Engineer: The target is competence protein ComFB from Alicyclobacillus: MLVNVTELLVRHAMSEMEWRRRLPCDCEQCRDDVMALALNQLSPRYVSTDRGEAYVKAQYMNSQLQMDIVRELAVSLQRVANNPRHTGS

The starting minibinder is: SPPGRGSPEEKAELAEAFGGIEELVRFLVRHYRKRGFSPEEIRQQMRQNAAYAVDPEEFLRIAERLIREIENQ

The predicted pose of the binder on its target:
């Protein structure tokens, strides 16, 4: 199966409460806004592999990829938090 | 590719987004712990991540303090 590891890791991060609690609103639209901002600043990394816990852990051990994701998520979360754009919160 | 792990401006922006170097380090240690990293694995990752900080020595000092707290629980 073809997988974009960058997107996989960003989606996995945004499934965690430690990232989501930094949002003013924990709705799907706000989460998607953050992911879109972050992913548009990150390089895709395509691989052909099966998914699994060992693969996910190995990707988190890639320090450069991990720190790029942490940086772009943190910046994107701050932008969304500082400029909320939906009215349903 | 550029030396180090980002420009000085990018390093400062990263720490500022978390509210400072201690909060950044606390977030990262917690992040690795949640992913099943052992204290030694966390220590190894934080040694590599220090290159992304404005002050790598302070980064590692804070990391070691937090990792030892985990080991003592």
């Amino acid at each position: 199966m073809l997988v974009n590891v960058t997107e996989l890791l960003v989606r996995h991060a945004m499934s965690e409460m430690e990232w989501r609690r930094r949002l003013p609103c924990d709705c799907e639209q706000c989460r998607d806004d953050v992911m879109a901002l972050a992913l548009n600043q990150l390089s895709p990394r395509y691989v052909s592999t099966d998914r699994g816990e060992a693969y996910v852990k190995a990707q988190y051990m890639n320090s450069q990829l991990q720190m790029d994701i942490v940086r772009e998520l943190a910046v994107s979360l701050q932008r969304v938090a500082n400029n909320p754009r939906h009215t349903g919160s | 590719s550029p030396p180090g792990r980002g420009s000085p401006e990018e390093k400062a922006e990263l720490a500022e987004a978390f509210g400072g170097i201690e909060e950044l380090v606390r977030f990262l240690v917690r992040h690795y712990r949640k992913r099943g990293f052992s204290p030694e694995e966390i220590r190894q990752q934080m040694r590599q991540n220090a290159a992304y900080a404005v002050d790598p020595e302070e980064f590692l000092r804070i990391a070691e303090r937090l990792i030892r707290e985990i080991e003592n629980q």

Analyst: All structures and binding outcomes here are computed predictions that only experiments could confirm.

Engineer: Take binder Phe27 to Leu and Phe37 to His. Phe27 rests against target Glu18 and Trp19, Phe37 against target Tyr60 and Met61. True or false: this variant binds less well than its parent, the starting design.

Analyst: True, predicted binding is far weaker. No reliable pose emerges, and neither mutation can be blamed individually.

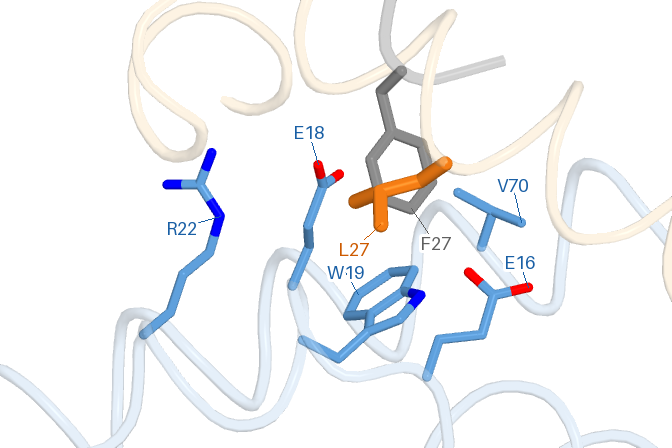
Phe27 to Leu, with the old side chain gray, the new orange, and target residues including Glu18 and Trp19 blue. In every panel, a dashed line is a polar contact in that particular model; the description keeps to bonds found in a majority of the models.

Engineer: Binder Leu14 touches target Val70 and Arg71, while Phe18 nestles among target Trp19, Arg22, Val70 and Ala74. Can Leu14 to Lys with Phe18 to Met out-bind the parent?

Analyst: No, it is predicted to fall far short, with no dependable placement. This largely nonpolar patch may resist the added charge, miss the ring, or both.

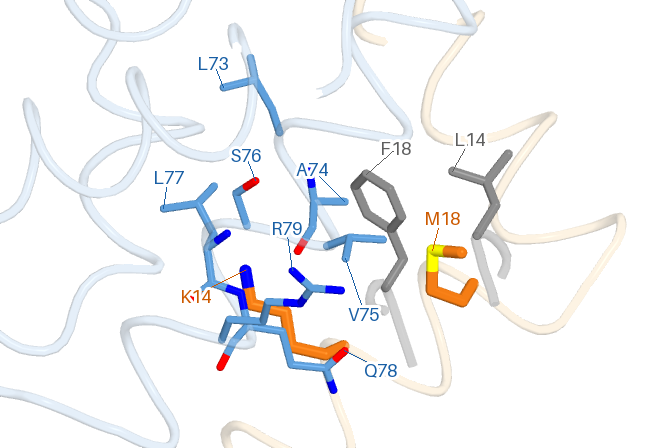
Phe18 to Met and Leu14 to Lys, overlaid on the parent's pose, with target Ala74 and Gln78.

Engineer: Next come Gln45 to Leu, Tyr52 to Trp, Pro56 to Glu and Glu57 to Ala. Gln45 hydrogen-bonds to target Met61's backbone, Tyr52 touches target Gln64 and Met67, and the others lack steady contacts. Which way does binding move?

Analyst: Downward, in the prediction. The pose is too uncertain to show why, though leucine cannot make glutamine's side-chain hydrogen bond.

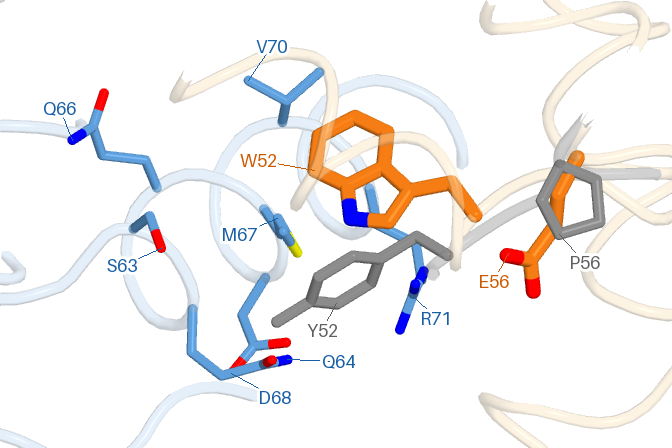
Tyr52 to Trp and Pro56 to Glu, with target Gln64 and Met67.

Engineer: Any benefit from Leu14 to Thr alone, where helix 1 meets target Val70 and Arg71?

Analyst: None. It is a large predicted liability and leaves the pose unresolved. Threonine is probably too short and polar to replace leucine's packing.

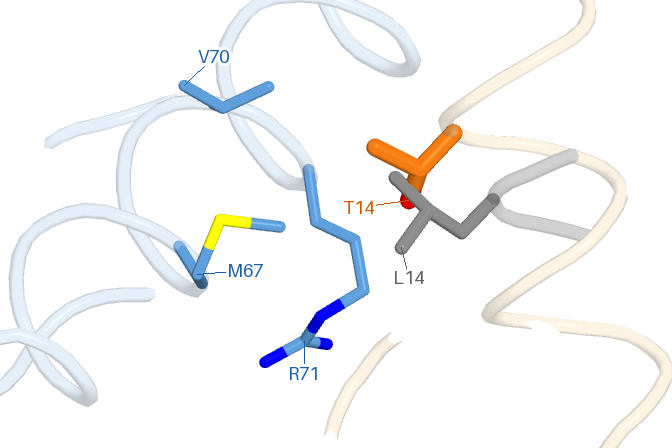
Leu14 to Thr, with target Val70 and Arg71.

Engineer: Now Glu16 to Gln, His31 to Phe, Arg35 to Met and Tyr52 to Phe. Binder Glu16 grazes target Gln78. His31 hydrogen-bonds to target Glu18 and Gln66, Arg35 pairs with target Glu16, and both touch target Tyr60. Tyr52 meets target Gln64 and Met67. True or false: binding weakens.

Analyst: False, it is expected to bind about as well. Phe31 and Met35 both reach target Leu9 and His12, Phe52 keeps tyrosine's partners, and Gln16 has none. New nonpolar packing may offset the lost polar bonds. The parent stays.

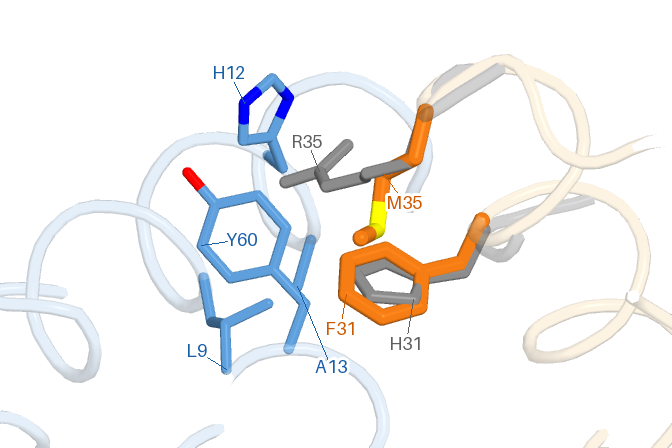
Arg35 to Met and His31 to Phe, with the parent overlaid on the new pose beside target Leu9, His12, Ala13 and Tyr60.

Engineer: Can His31 to Arg, replacing that helix 2 partner of target Glu18, Tyr60 and Gln66, out-bind the parent?

Analyst: Yes, by a large predicted margin, and it becomes the parent. Arg31 forms a salt bridge with target Glu16, so a long, positive side chain seems to suit this acidic spot. Binder Lys34 also gains contact with target Glu18, and Tyr52 bonds to target Gln64's backbone.

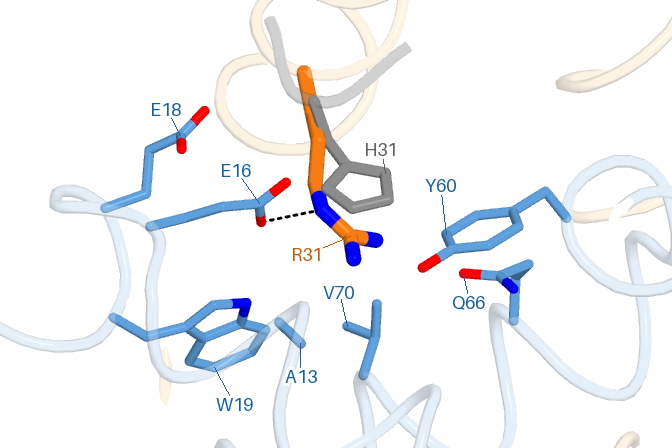
His31 to Arg, with target Glu16, Glu18, Tyr60 and Gln66.

Engineer: Binder Pro3 brushes target Gln64 and Asp68, and Glu10 has no steady partner. Which direction does binding take with Pro3 to Asn and Glu10 to Gln?

Analyst: Upward: modelled binding improves, and both carry forward. Neither new residue holds a steady contact, so the contacts leave this gain unexplained.

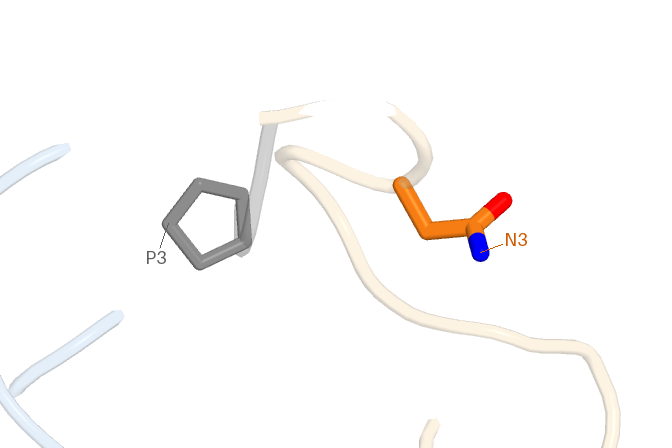
Pro3 to Asn, with the earlier binder overlaid on the new pose and no target residue close enough to draw.

Engineer: In helix 3, Asn49 hydrogen-bonds to target Ser63 and touches target Met67. Any benefit from Asn49 to Met?

Analyst: None, computed binding drops sharply. Met49 lies against target Gln66 and Met67, but the Ser63 bond goes, as do binder Tyr52's bonds to target Gln64 and Asp68. In this parent, those losses may outweigh the packing.

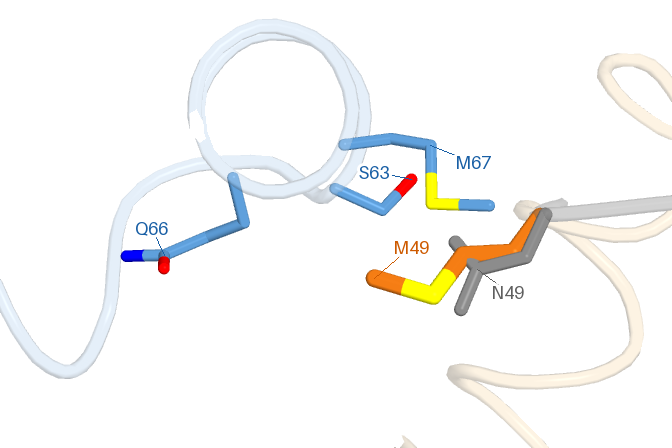
Asn49 to Met, with target Ser63, Gln66 and Met67.

Engineer: Consider Leu14 to Ala, Phe18 to Val, Leu28 to Ile and Tyr32 to His. On the target, the originals respectively meet Arg71, the Trp19 patch, Met67 with Val70, and, faintly, Ser63. True or false: binding suffers.

Analyst: True, and heavily, by prediction. No trustworthy pose remains. Smaller side chains at 14 and 18 could leave gaps, though no single mutation is isolated.

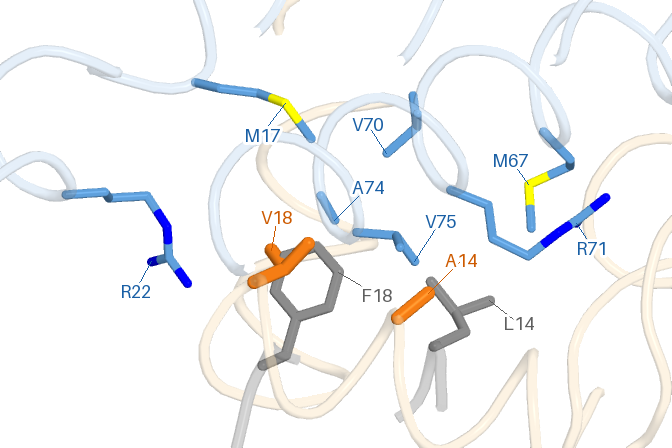
Phe18 to Val and Leu14 to Ala, with target Arg22, Val70, Arg71 and Ala74.

Engineer: Binder loop residue Gly4 skims target Gln64, Asp68 and Arg71. Can Gly4 to Asn beat the parent?

Analyst: No, the prediction is a tie, so glycine stays. Asn4 only brushes target Asp68 and Arg71, probably too lightly to matter.

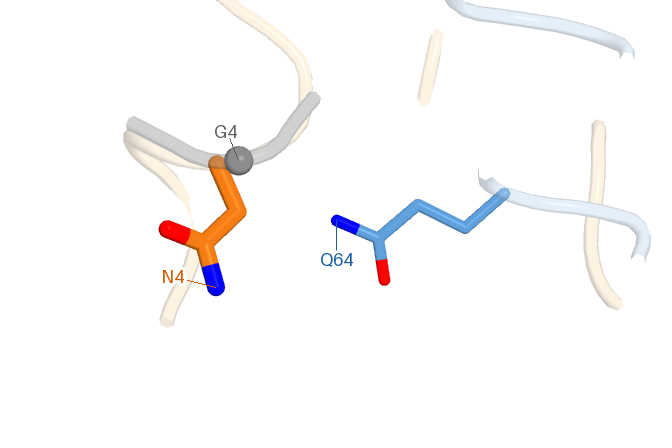
Gly4 to Asn, with target Gln64.

Engineer: Gln44, in helix 3, has no lasting target contact. Which way does Gln44 to Glu shift binding?

Analyst: Neither way appreciably, as modelled, and it is not kept. Glu44 also lacks a partner, and losing binder Gln48's hydrogen bond to target Ser63 appears to cost little.

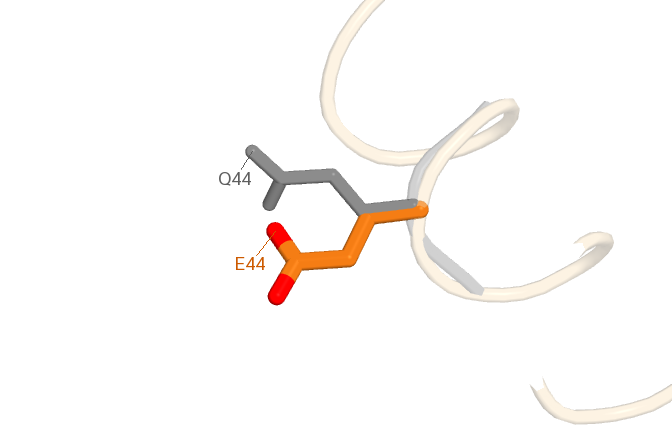
Gln44 to Glu, with no target residue near enough to draw.

Engineer: Any benefit from Asn49 to Leu with Ile70 to Leu? Asn49 engages target Ser63 and Met67, while binder Ile70 has no steady contact.

Analyst: None, the pair is a major predicted liability. Leu49 touches both partners without the hydrogen bond. Binder Tyr52 again loses its bond to target Asp68, and Arg35 its bond to target Gln66, suggesting a disrupted polar network.

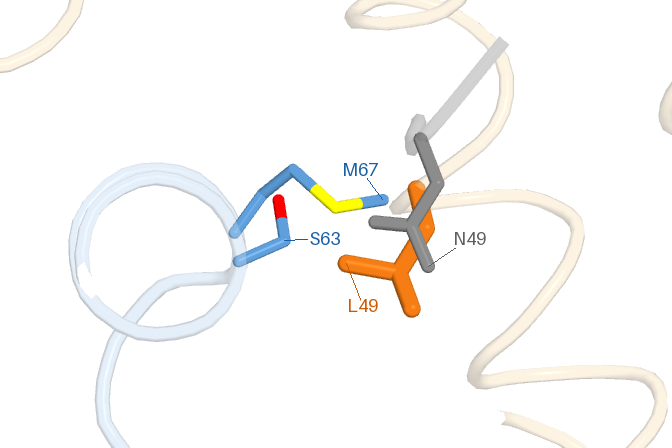
Asn49 to Leu, with target Ser63 and Met67.

Engineer: Binder Phe27 leans on target Glu18 and Trp19, and Arg35 engages target Glu16, Tyr60 and Gln66. True or false: Phe27 to Gln with Arg35 to Pro weakens binding.

Analyst: True, expected binding is far poorer, with no convincing pose. Lost aromatic packing or proline distorting helix 2 could each contribute.

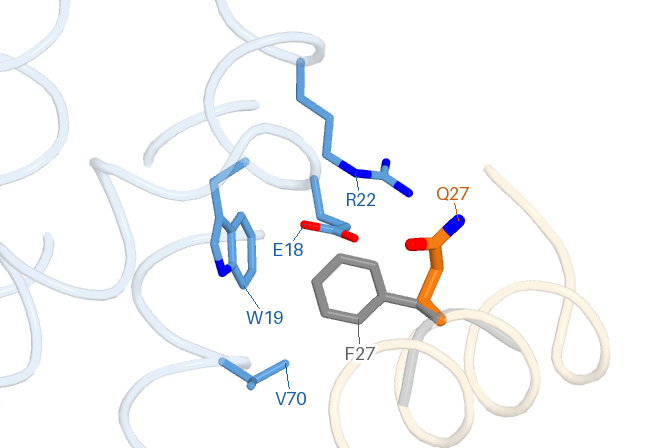
Phe27 to Gln, overlaid on the parent's pose, with target Glu18 and Trp19.

Engineer: Binder Arg5 bonds through its backbone to target Arg71, and binder Glu16 grazes target Gln78. Can Arg5 to Lys with Glu16 to Ile out-bind the parent?

Analyst: No, it falls short in the prediction. Both new residues make only glancing contact. Losing the loop's backbone bond may be the cost, though Ile16 could share the blame.

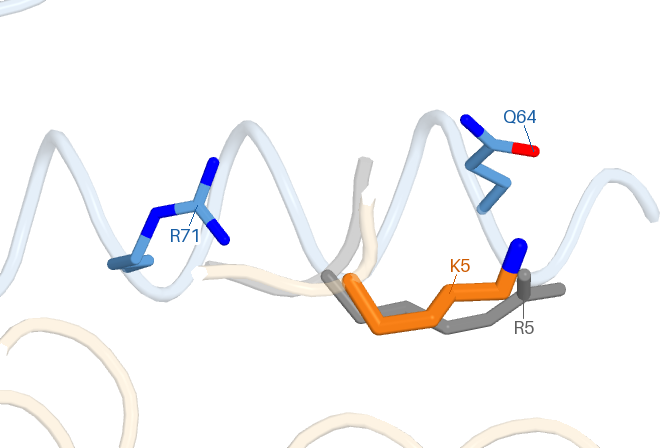
Arg5 to Lys, with target Gln64 and Arg71.

Engineer: Now Ala17 to Gln, Phe18 to Glu, Arg31 to Ser and Tyr52 to Asn. Their present target partners are, respectively, Ala74, the Trp19 patch, Glu16, and Gln64 with Met67 and Asp68. Where does binding go?

Analyst: Steeply downward, as computed, and the binder cannot be placed reliably. Removing two aromatic rings and a salt bridge together probably strips away too much interface.

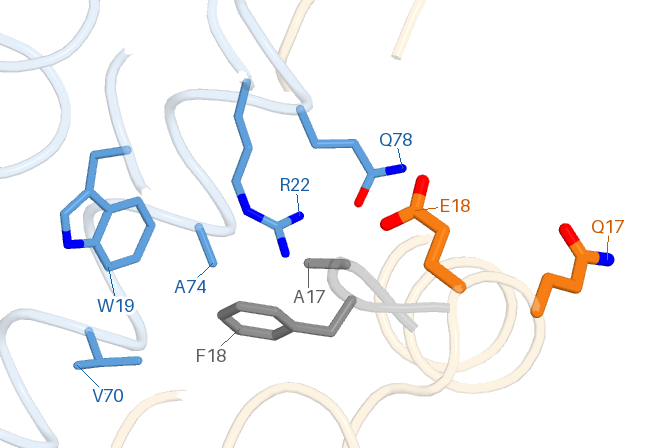
Phe18 to Glu and Ala17 to Gln, overlaid on the parent's pose, with target Trp19, Arg22, Val70 and Ala74.

Engineer: Binder Leu28 sits against target Met67 and Val70. Lys34 forms a salt bridge with target Glu18, close to the target's like-charged Arg21. Any benefit from Leu28 to Arg with Lys34 to Gly?

Analyst: None, predicted binding is much worse and the pose uncertain. Arginine would bring charge to a greasy surface, while glycine removes the bridge and may loosen the helix.

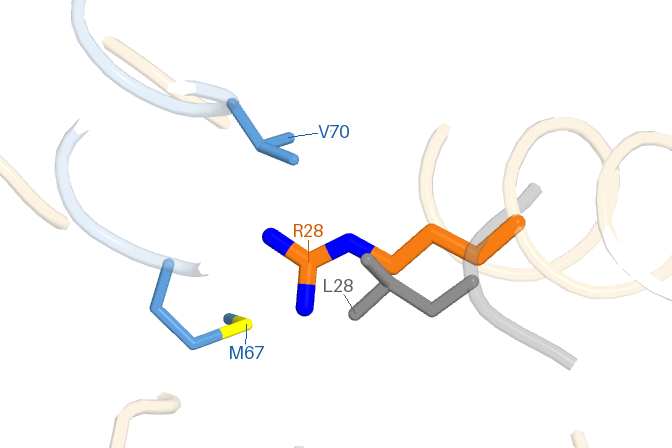
Leu28 to Arg, with target Met67 and Val70.

Engineer: Take Gly4 to His, Leu28 to Phe, Phe37 to Leu and Asn49 to Lys. Gly4 skims the target, Leu28 meets its Met67 and Val70, Phe37 its Met61, and Asn49 its Ser63 and Met67. True or false: binding declines.

Analyst: True, it is modelled to bind less well. Phe28 and Lys49 keep those partners and His4 gains a backbone bond to target Gln64, but Leu37 loses contact. That could contribute, as could the lost bonds from binder Arg35 and Gln48 to target Gln66 and Ser63.

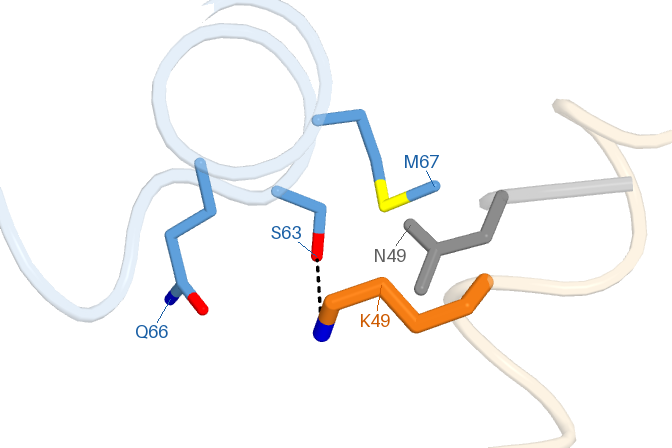
Asn49 to Lys, with target Ser63, Gln66 and Met67.

Engineer: Next are Arg5 to Pro, Arg33 to His, Lys34 to Arg and Asn49 to Met. Arg5's backbone bonds to target Arg71, Arg33 has no steady partner, Lys34 pairs with target Glu18, and Asn49 bonds to target Ser63. Can this variant out-bind the parent?

Analyst: Yes, it is predicted to, and it becomes the parent. Pro5 keeps the backbone bond, Arg34 keeps the salt bridge, His33 stays free, and Met49 rests on target Ser63 and Met67. Binder Asn3 gains a bond to target Gln41's backbone, and Gly4's backbone gains one to target Asp68. Proline may steady this loop. Since Met49 alone was harmful, its companions apparently compensate or change how it fits.

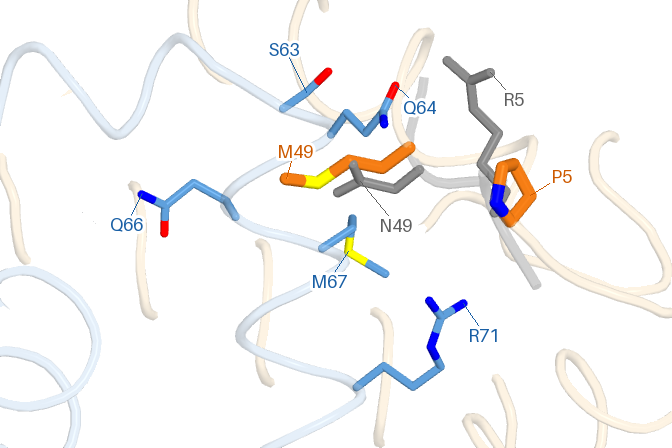
Asn49 to Met and Arg5 to Pro, with target Ser63, Met67 and Arg71.

Engineer: Which direction for Asn3 to Val, Pro5 to Ile, Arg31 to Gln and Arg34 to Phe? The first two originals bond to target Gln41 and Arg71, and the arginines pair with target Glu16 and Glu18.

Analyst: Far downward in predicted binding, with no credible pose. Neither salt bridge can form, which probably hurts, though the loop mutations may too.

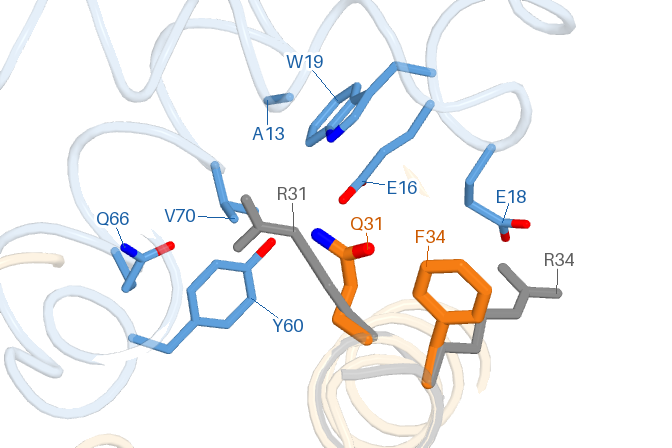
Arg31 to Gln and Arg34 to Phe, overlaid on the parent's pose, with target Glu16, Glu18 and Tyr60.

Engineer: Which design comes out best overall?

Analyst: The one carrying Pro3 to Asn, Arg5 to Pro, Glu10 to Gln, His31 to Arg, Arg33 to His, Lys34 to Arg and Asn49 to Met. It is predicted to bind far better than the start, with a confidently modelled interface: SPNGPGSPEQKAELAEAFGGIEELVRFLVRRYHRRGFSPEEIRQQMRQMAAYAVDPEEFLRIAERLIREIENQ

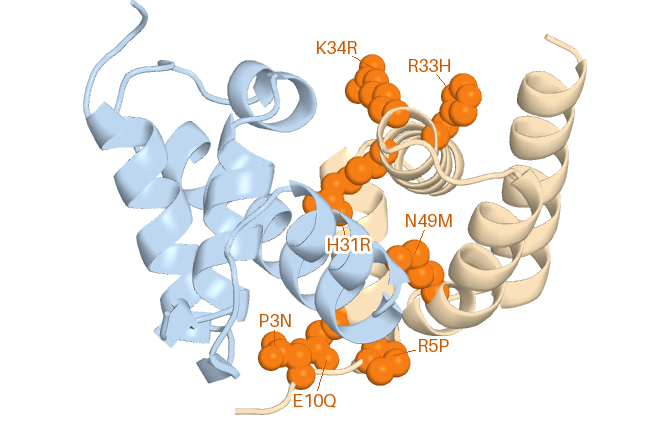
The final complex, with the target pale blue, the binder pale orange and side chains that differ from the start as orange spheres.

Engineer: What does this target want from a binder?

Analyst: The predictions favor a nonpolar core, with binder Leu14, Phe18, Phe27 and Leu28 covering target Trp19, Met67, Val70, Arg71 and Ala74. Alongside, they favor Phe37 against target Tyr60 and Met61, and Tyr52 touching target Met67 while bonding to target Asp68. Long, positive side chains at binder positions 31 and 34 suit target Glu16 and Glu18, with Arg31 the only gain isolated to one mutation. The binder's loop at 3 to 5 appears best placed when hydrogen-bonded to target Gln41, Asp68 and Arg71.

They disfavor shrinking or charging the core, removing those positive charges, and putting proline or glycine in helix 2, although most of that evidence comes from combined mutations. Position 49 depends on context: replacing asparagine is predicted to pay off only as methionine accompanied by Pro5, His33 and Arg34.